Target, a HigA-family addiction module antitoxin from Propionibacteriaceae (possibly one domain of it): MTTLGATVAAPIHPGEILMEELLIPLGISQRRLSVATGLSLQEISELVHCKCRITSDLAHRLAAYFGTSDQFWFDLQDSYDLESAEAACLC
Starting binder, a nanobody (VHH) of 123 residues: QVQLQESGGGLVQPGGSLRLSCAASGDISDMKTMGWYRQAPGHQRELVAVKYKRRPPGYTESVKGRFTISRDNARKMVYLQMNSLKPEDTAVYYCNANPSLLGLLFGGDGEYWGQGTQVTVSS

Modelled complex:
Amino acid sequence: MTTLGATVAAPIHPGEILMEELLIPLGISQRRLSVATGLSLQEISELVHCKCRITSDLAHRLAAYFGTSDQFWFDLQDSYDLESAEAACLC
Amino acid sequence: QVQLQESGGGLVQPGGSLRLSCAASGDISDMKTMGWYRQAPGHQRELVAVKYKRRPPGYTESVKGRFTISRDNARKMVYLQMNSLKPEDTAVYYCNANPSLLGLLFGGDGEYWGQGTQVTVSS
Repeated sequence: MTTLGATVAAPIHPGEILMEELLIPLGISQRRLSVATGLSLQEISELVHCKCRITSDLAHRLAAYFGTSDQFWFDLQDSYDLESAEAACLC
Repeated sequence: QVQLQESGGGLVQPGGSLRLSCAASGDISDMKTMGWYRQAPGHQRELVAVKYKRRPPGYTESVKGRFTISRDNARKMVYLQMNSLKPEDTAVYYCNANPSLLGLLFGGDGEYWGQGTQVTVSS
């Protein structure tokens, strides 16, 4: 098991994964994503700026569009929550 | 495919410095992360330093302020400058590259690893 530790780097939010692994490489704008998924531009902006959590509806819509499982998005959120809780405990 | 080869390891006295180099066989500009790991005998491999495309580099706590990771895409090189070395830094150091942030988070296919270079810090 690879241990990143809370102090190696800031936790990676699911929104960063959306930008770096999907939107940028596939050349998909936030506006195009909004049209395709039915999410508002504001909702997408909040996600890519790491201001919101992955909800069941968000996971379902992203999974349907990108061809991932819903669980993929939940796992990203769980990883972020775990590492964020570890960092918070250091305060 | 990318092949990674480390160099620059060796024997050094406490307080000394070494610069590890990692030569890549191909273009590394698309790698989401490049990093250095180390493994001492009887210990799990641990992340030491990671270089991202769009965020500050990360370091494990025991090396912060002493080690600096850098990356030269034109020369296809990744470096680890190691200053103020301690006996506790003794390990085999491995270069790692991931085309995806998912490799850093979860491991998996597509990771590239070097063969390792020994760093020994002893008086």

Residues were numbered sequentially along each chain as shown, not by an antibody numbering scheme. HigA antitoxins are best known for neutralising a partner toxin, HigB.

The site on the target combined a loop, roughly Gly5 to Ile12, with helix residues Glu16, Ile17, Glu20 and Glu21, and a second helical patch around Phe72, Leu76 and Ser79. It therefore offered an acidic stretch beside greasy ground. In the starting model, the binder's Lys32, Arg54 and Arg55 met the target's glutamates, with Arg55 also hydrogen-bonding to the backbone of Ala10 and Pro11. Binder residues 101 to 106, in CDR3, supplied most of the hydrophobic contact. Both the structures and the verdicts on binding came from computation, with each complex modelled and its interface scored; nothing was measured in a laboratory.

## Trial 1: p.Arg54Trp/p.Leu102Phe

Two mutations were made together in the starting design. Arg54, in CDR2, lay against the target's Glu20 and formed a salt bridge with it. Leu102, in CDR3, sat against Ile17 and Phe72. The pair appeared inconsequential for predicted binding, and the starting design remained the current lead. Trp54 now hydrogen-bonded to Glu16 and lay against Glu16 and Glu20, while Phe102 kept the old contacts and added Glu21. The modelled pose shifted: Lys32 exchanged its salt bridge with Glu21 for one with Glu20, and Leu47 and Tyr59 lost their contacts with Val8. Gains and losses may have offset each other, but the two mutations could not be separated.

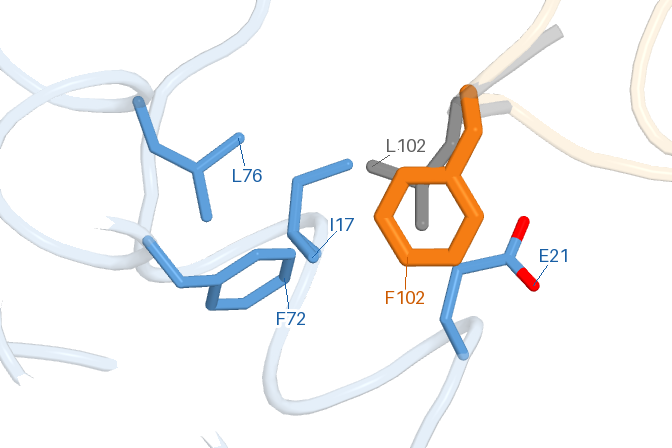
Close-up of p.Leu102Phe, old side chain gray and new one orange, with the target's Ile17, Glu21, Phe72 and Leu76 in blue. Only one of the repeated predictions is pictured each time, with dashes for its possible hydrogen bonds; the text goes by what most predictions agree on, which may be fewer bonds.

## Trial 2: p.Phe106Val

Phe106, near the far end of the CDR3 contacts, rested on the target's Leu76 and Ser79. Predicted effect on affinity, p.Phe106Val: detrimental. The current lead stayed as it was. The model did not place Val106 reliably, so its new contacts could not be read. Valine is smaller and lacks an aromatic ring, so it probably covered less of this patch.

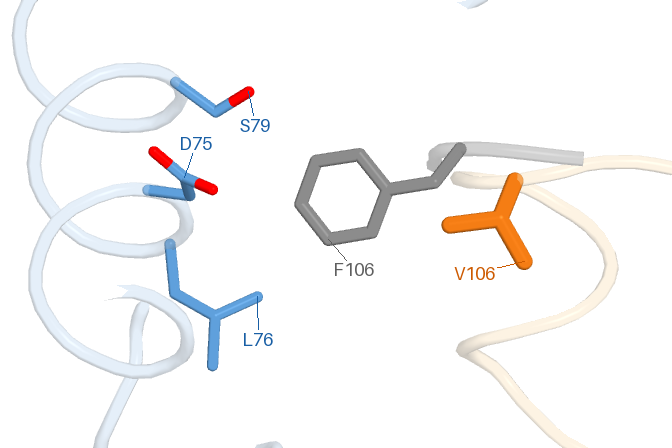
Close-up of p.Phe106Val with the target's Asp75, Leu76 and Ser79.

## Trial 3: p.Tyr52Ile

Tyr52, in CDR2, lay against Ala9 in the target's loop. On this prediction, p.Tyr52Ile would make binding much stronger, and the variant became the current lead. Ile52 made only light contact with Leu4, Ala9, Ile12 and Glu16. A compact, wholly apolar side chain plausibly suits this mostly hydrophobic corner, but such light contacts do not account for so large a gain.

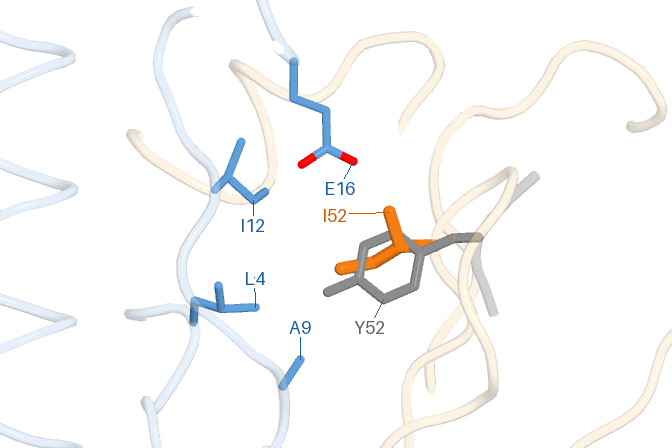
Close-up of p.Tyr52Ile with the target's Leu4, Ala9, Ile12 and Glu16.

## Trial 4: p.Ser100Asn

Ser100, at the start of the CDR3 contact stretch, hydrogen-bonded to the target's Glu21. The p.Ser100Asn variant was thought, from its model, to leave this binder far less able to bind the target, so the current lead was kept. Asn100 only grazed Glu21, and the pose moved. Ile52 settled against Ile12, but Leu47 lost Val8, Arg55 lost its hydrogen bond to the backbone of Ala10, and Leu104 lost Leu4. Asparagine is polar too, so its larger size may have been the difficulty.

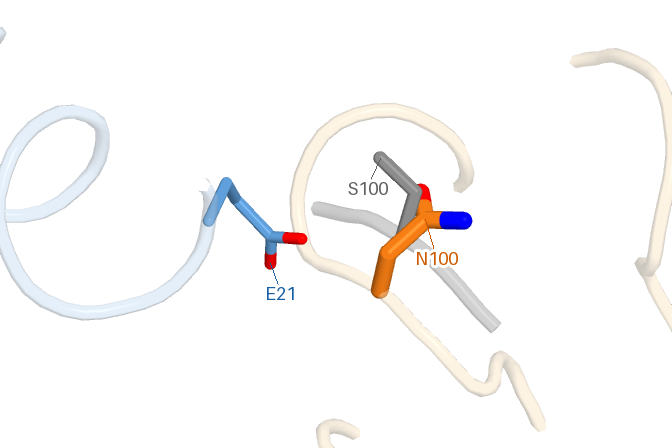
Close-up of p.Ser100Asn with the target's Glu21.

## Trial 5: p.Leu101Glu

Leu101, in the middle of the interface, packed among the target's Ile12, Glu16, Ile17, Glu20 and Glu21, and its backbone hydrogen-bonded to Glu21. Predicted binding to the target under p.Leu101Glu was severely impaired, and the current lead did not change. No dependable placement emerged for Glu101. The likely reason is charge: the mutation set a negative side chain among three target glutamates.

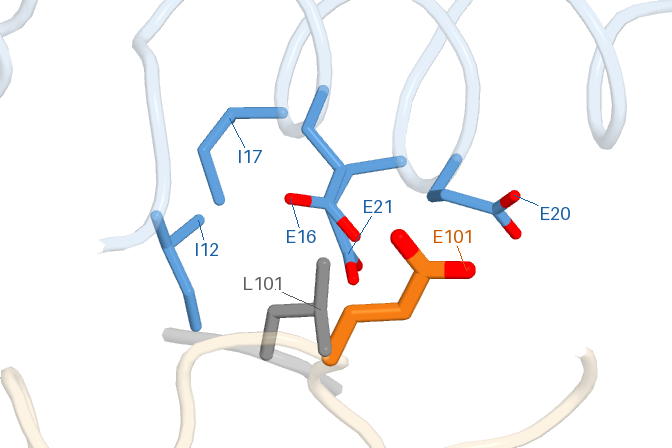
Close-up of p.Leu101Glu, the variant laid onto the earlier design's pose, with the target's Ile12, Glu16, Ile17, Glu20 and Glu21.

## Trial 6: p.Met31Phe

Met31, in CDR1, had no lasting contact with the target. With p.Met31Phe, the modelled interaction was essentially undisturbed, and the current lead was retained. Phe31 made no lasting contact either, which fits a position that lies away from the target surface.

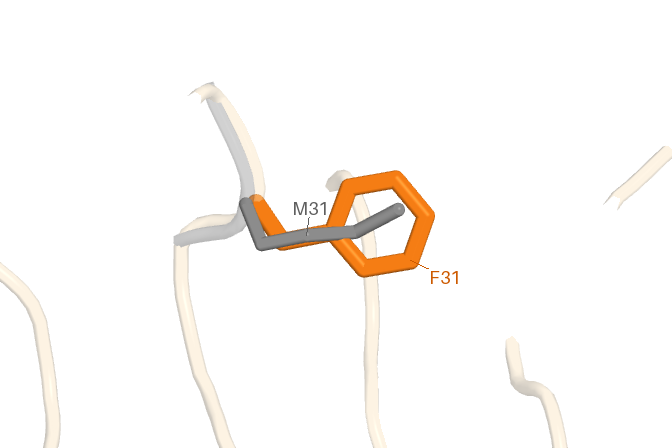
Close-up of p.Met31Phe, where no target residue is close enough to be drawn.

## Trial 7: p.Leu101Phe

This mutation returned to Leu101, with the same packing against Ile12, Glu16, Ile17, Glu20 and Glu21 and the same backbone hydrogen bond. In the model, p.Leu101Phe appeared strongly detrimental to binding, and the current lead stood. The position of Phe101 was too uncertain to give contacts. Phenylalanine is as hydrophobic as the site would seem to ask for, so its greater bulk may have been the problem.

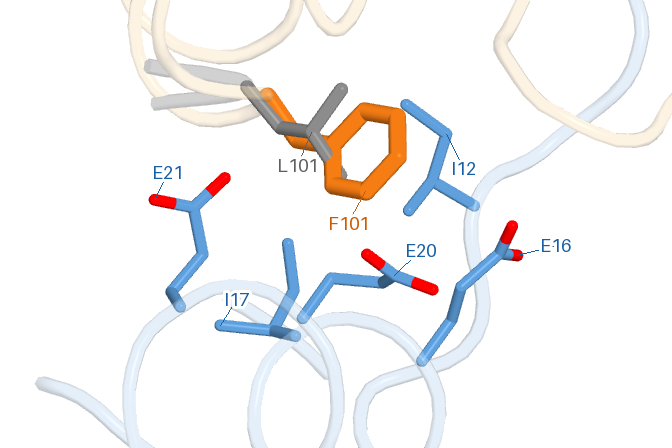
Close-up of p.Leu101Phe with the target's Ile12, Glu16, Ile17, Glu20 and Glu21.

## Trial 8: p.Tyr59His

Tyr59, at the end of CDR2, touched the target through its backbone, which hydrogen-bonded to the backbone of Val8. Predicted effect on affinity, p.Tyr59His: detrimental. The current lead was unchanged. The pose shifted, leaving His59 with only a slight touch on Ala9. Ile52 gained packing on Ile12, while Leu47 lost Val8. Because the lost bond ran between backbones, the shift in pose probably mattered more than any missing side-chain contact.

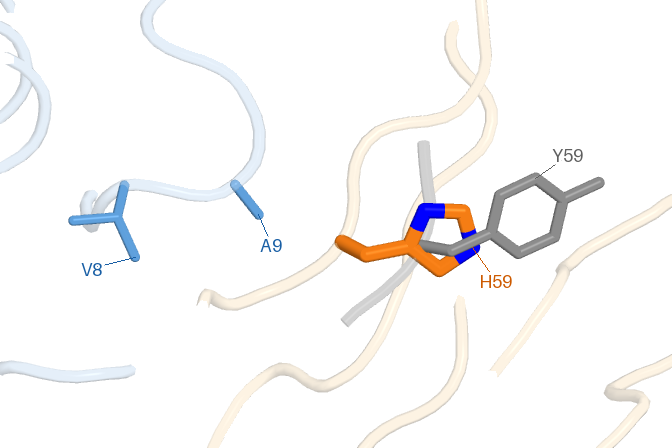
Close-up of p.Tyr59His with the target's Val8 and Ala9.

## Trial 9: p.Leu101Tyr

Leu101 still held its place among Ile12, Glu16, Ile17, Glu20 and Glu21, with its backbone bonded to Glu21. On this prediction, p.Leu101Tyr would make binding much weaker, and the current lead was kept. Tyr101 could not be located with any assurance. Tyrosine is both larger than leucine and more polar, and either property may have counted against it.

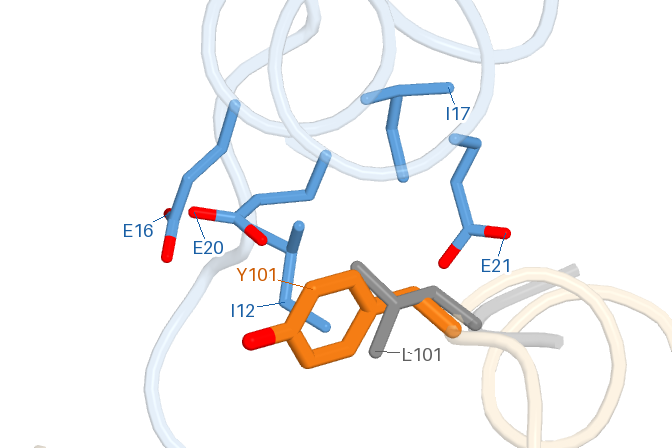
Close-up of p.Leu101Tyr with the target's Ile12, Glu16, Ile17, Glu20 and Glu21.

## Trial 10: p.Phe106Trp

Phe106 still sat on Leu76 and Ser79. The p.Phe106Trp variant was predicted to leave this binder better able to bind the target, and it became the current lead. Trp106 packed on Phe72, Asp75 and Leu76 and hydrogen-bonded to Ser79. A larger aromatic surface that can also hydrogen-bond plausibly suits a patch that is greasy with a polar edge.

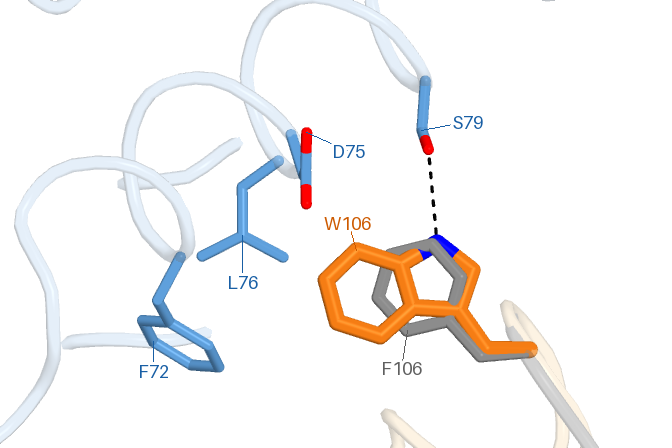
Close-up of p.Phe106Trp with the target's Phe72, Asp75, Leu76 and Ser79.

## Trial 11: p.Arg54Asn

Arg54 lay along Glu20 and formed a salt bridge with it. Predicted binding to the target under p.Arg54Asn was impaired, and the current lead was retained. Asn54 kept a hydrogen bond to Glu20 but, being neutral and shorter, could not replace the salt bridge. That loss of charge is the likeliest reason.

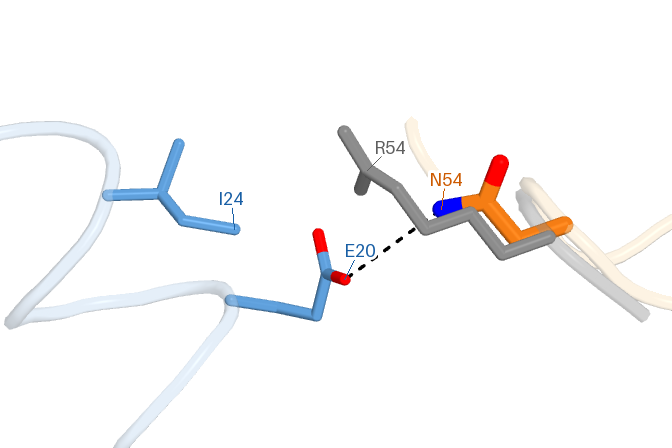
Close-up of p.Arg54Asn with the target's Glu20 and Ile24.

## Trial 12: p.Met31Phe/p.Leu104Tyr

Two mutations were combined. Met31 again had no steady contact with the target, and Leu104, in CDR3, only brushed Ile12. With the pair in place, the modelled interaction was reinforced, and the double variant became the current lead. Phe31 still stood clear of the target, whereas Tyr104 packed on Ile12. Ser100 lost its hydrogen bond to Glu21. The larger aromatic at 104 is the likelier source of the gain, since p.Met31Phe alone had changed little in an earlier lead, but p.Leu104Tyr was not tried by itself.

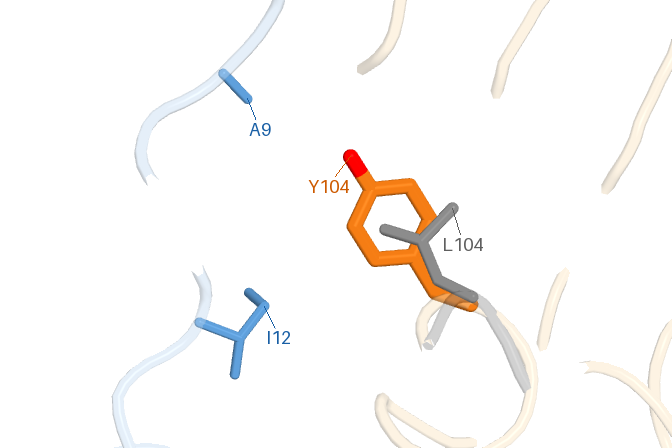
Close-up of p.Leu104Tyr with the target's Ala9 and Ile12.

## Trial 13: p.Tyr104Phe

The new Tyr104 packed on Ile12, and this mutation removed only its hydroxyl. In the model, p.Tyr104Phe appeared inconsequential for binding, and the current lead kept its tyrosine. Phe104 packed on Ile12 as before, although Arg55 no longer packed on Ala10. The aromatic ring probably does the work here, with the hydroxyl adding little.

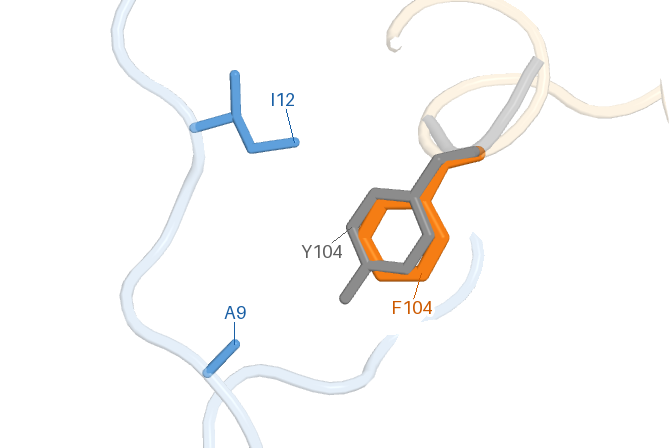
Close-up of p.Tyr104Phe with the target's Ala9 and Ile12.

## Trial 14: p.Arg55His

Arg55, in CDR2, hydrogen-bonded to the backbone of Ala10 and Pro11, packed on Ala10 and formed a salt bridge with Glu16. Predicted effect on affinity, p.Arg55His: strongly detrimental. The current lead did not change. His55 packed on Ala10 and Glu16 and hydrogen-bonded to Glu16, and Leu101 gained packing on Glu21. The salt bridge and both backbone hydrogen bonds were gone, and a shorter, often neutral histidine probably could not make up for them.

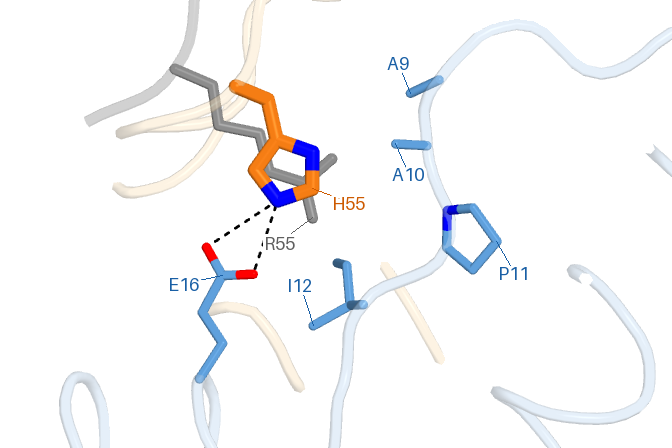
Close-up of p.Arg55His with the target's Ala9, Ala10, Pro11, Ile12 and Glu16.

## Trial 15: p.Arg54His/p.Ser100Gly

Two mutations were made together. Arg54 packed on Glu20 and held its salt bridge, while Ser100 now made only faint contact with Glu21. On this prediction, the pair would make binding weaker, and the current lead stood. His54 just reached Glu20, Gly100 touched Glu21 as faintly as serine had, and Leu101 gained packing on Glu21. Loss of the salt bridge at 54 is a plausible cause, but the pair does not isolate it.

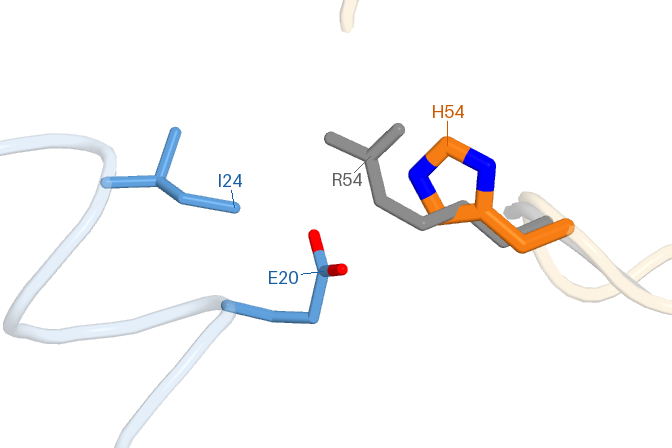
Close-up of p.Arg54His with the target's Glu20 and Ile24.

## Trial 16: p.Leu101Phe

The mutation from trial 7 was repeated in the newer lead, where Leu101 packed on Ile12, Glu16, Ile17 and Glu20 and its backbone bonded to Glu21. The p.Leu101Phe variant was again predicted to leave this binder far less able to bind the target, and the current lead was kept. This time Phe101 had a readable position: it packed on Ile12, Ile17, Glu20 and Glu21 and kept the backbone hydrogen bond. Lys32 gained packing on Glu20, and Ser100 a hydrogen bond to Glu21. Apart from lost packing on Glu16, these contacts do not explain so large a drop.

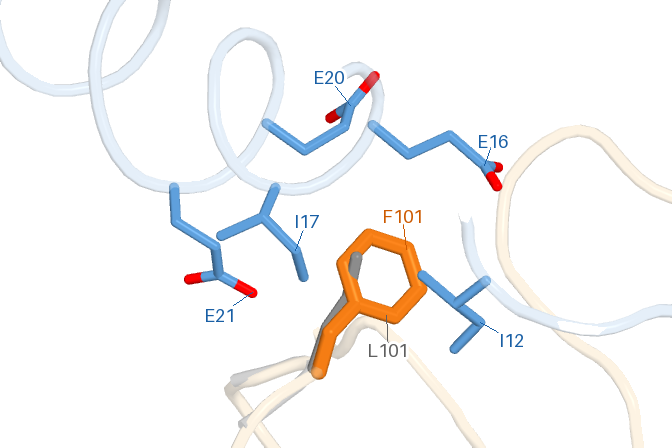
Close-up of p.Leu101Phe in the newer lead with the target's Ile12, Glu16, Ile17, Glu20 and Glu21.

## The resulting design

The best design overall was the lead from trial 12, carrying p.Met31Phe/p.Tyr52Ile/p.Leu104Tyr/p.Phe106Trp. It was predicted to bind far better than the start, with a confidently modelled interface.

Best design: QVQLQESGGGLVQPGGSLRLSCAASGDISDFKTMGWYRQAPGHQRELVAVKIKRRPPGYTESVKGRFTISRDNARKMVYLQMNSLKPEDTAVYYCNANPSLLGYLWGGDGEYWGQGTQVTVSS

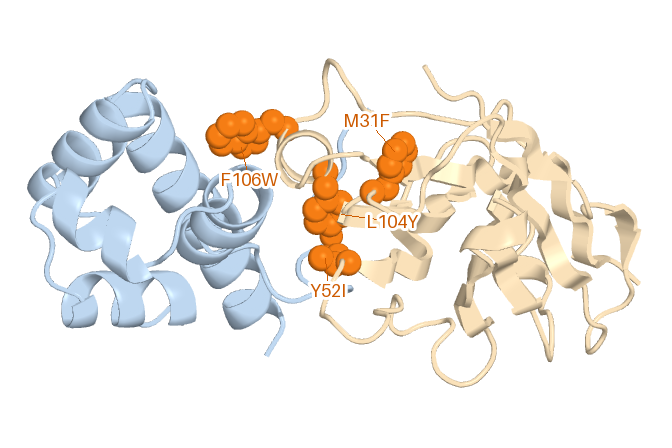
The whole complex, target pale blue and binder pale orange, with the side chains that differ from the start shown as orange spheres.

## What this target wants from a binder

The predictions favor a basic CDR2 against the target's acidic helix. Arginine at 55 looked most important, joining Glu16 to the loop backbone, and histidine was a poor substitute. Arginine at 54 was also favored: asparagine did worse, as did histidine alongside p.Ser100Gly. Tryptophan at 54 was tolerated, but only in a pair with p.Leu102Phe.

Position 101 favored leucine. Glutamate, phenylalanine and tyrosine all did far worse, so both acidic and aromatic replacements are best avoided there. At 106 the predictions favored a large aromatic, with tryptophan ahead of phenylalanine and valine behind both. At 104 an aromatic appeared useful, with or without a hydroxyl, though its gain was seen only together with p.Met31Phe.

Isoleucine at 52 was strongly favored over tyrosine. Serine at 100 is best left alone: asparagine did far worse, and glycine was tried only beside p.Arg54His. Tyrosine at 59 was favored over histidine. Position 31 seemed free to vary between methionine and phenylalanine. Lys32, Leu47 and Leu105 also touched the target but were never varied, so their importance remains open.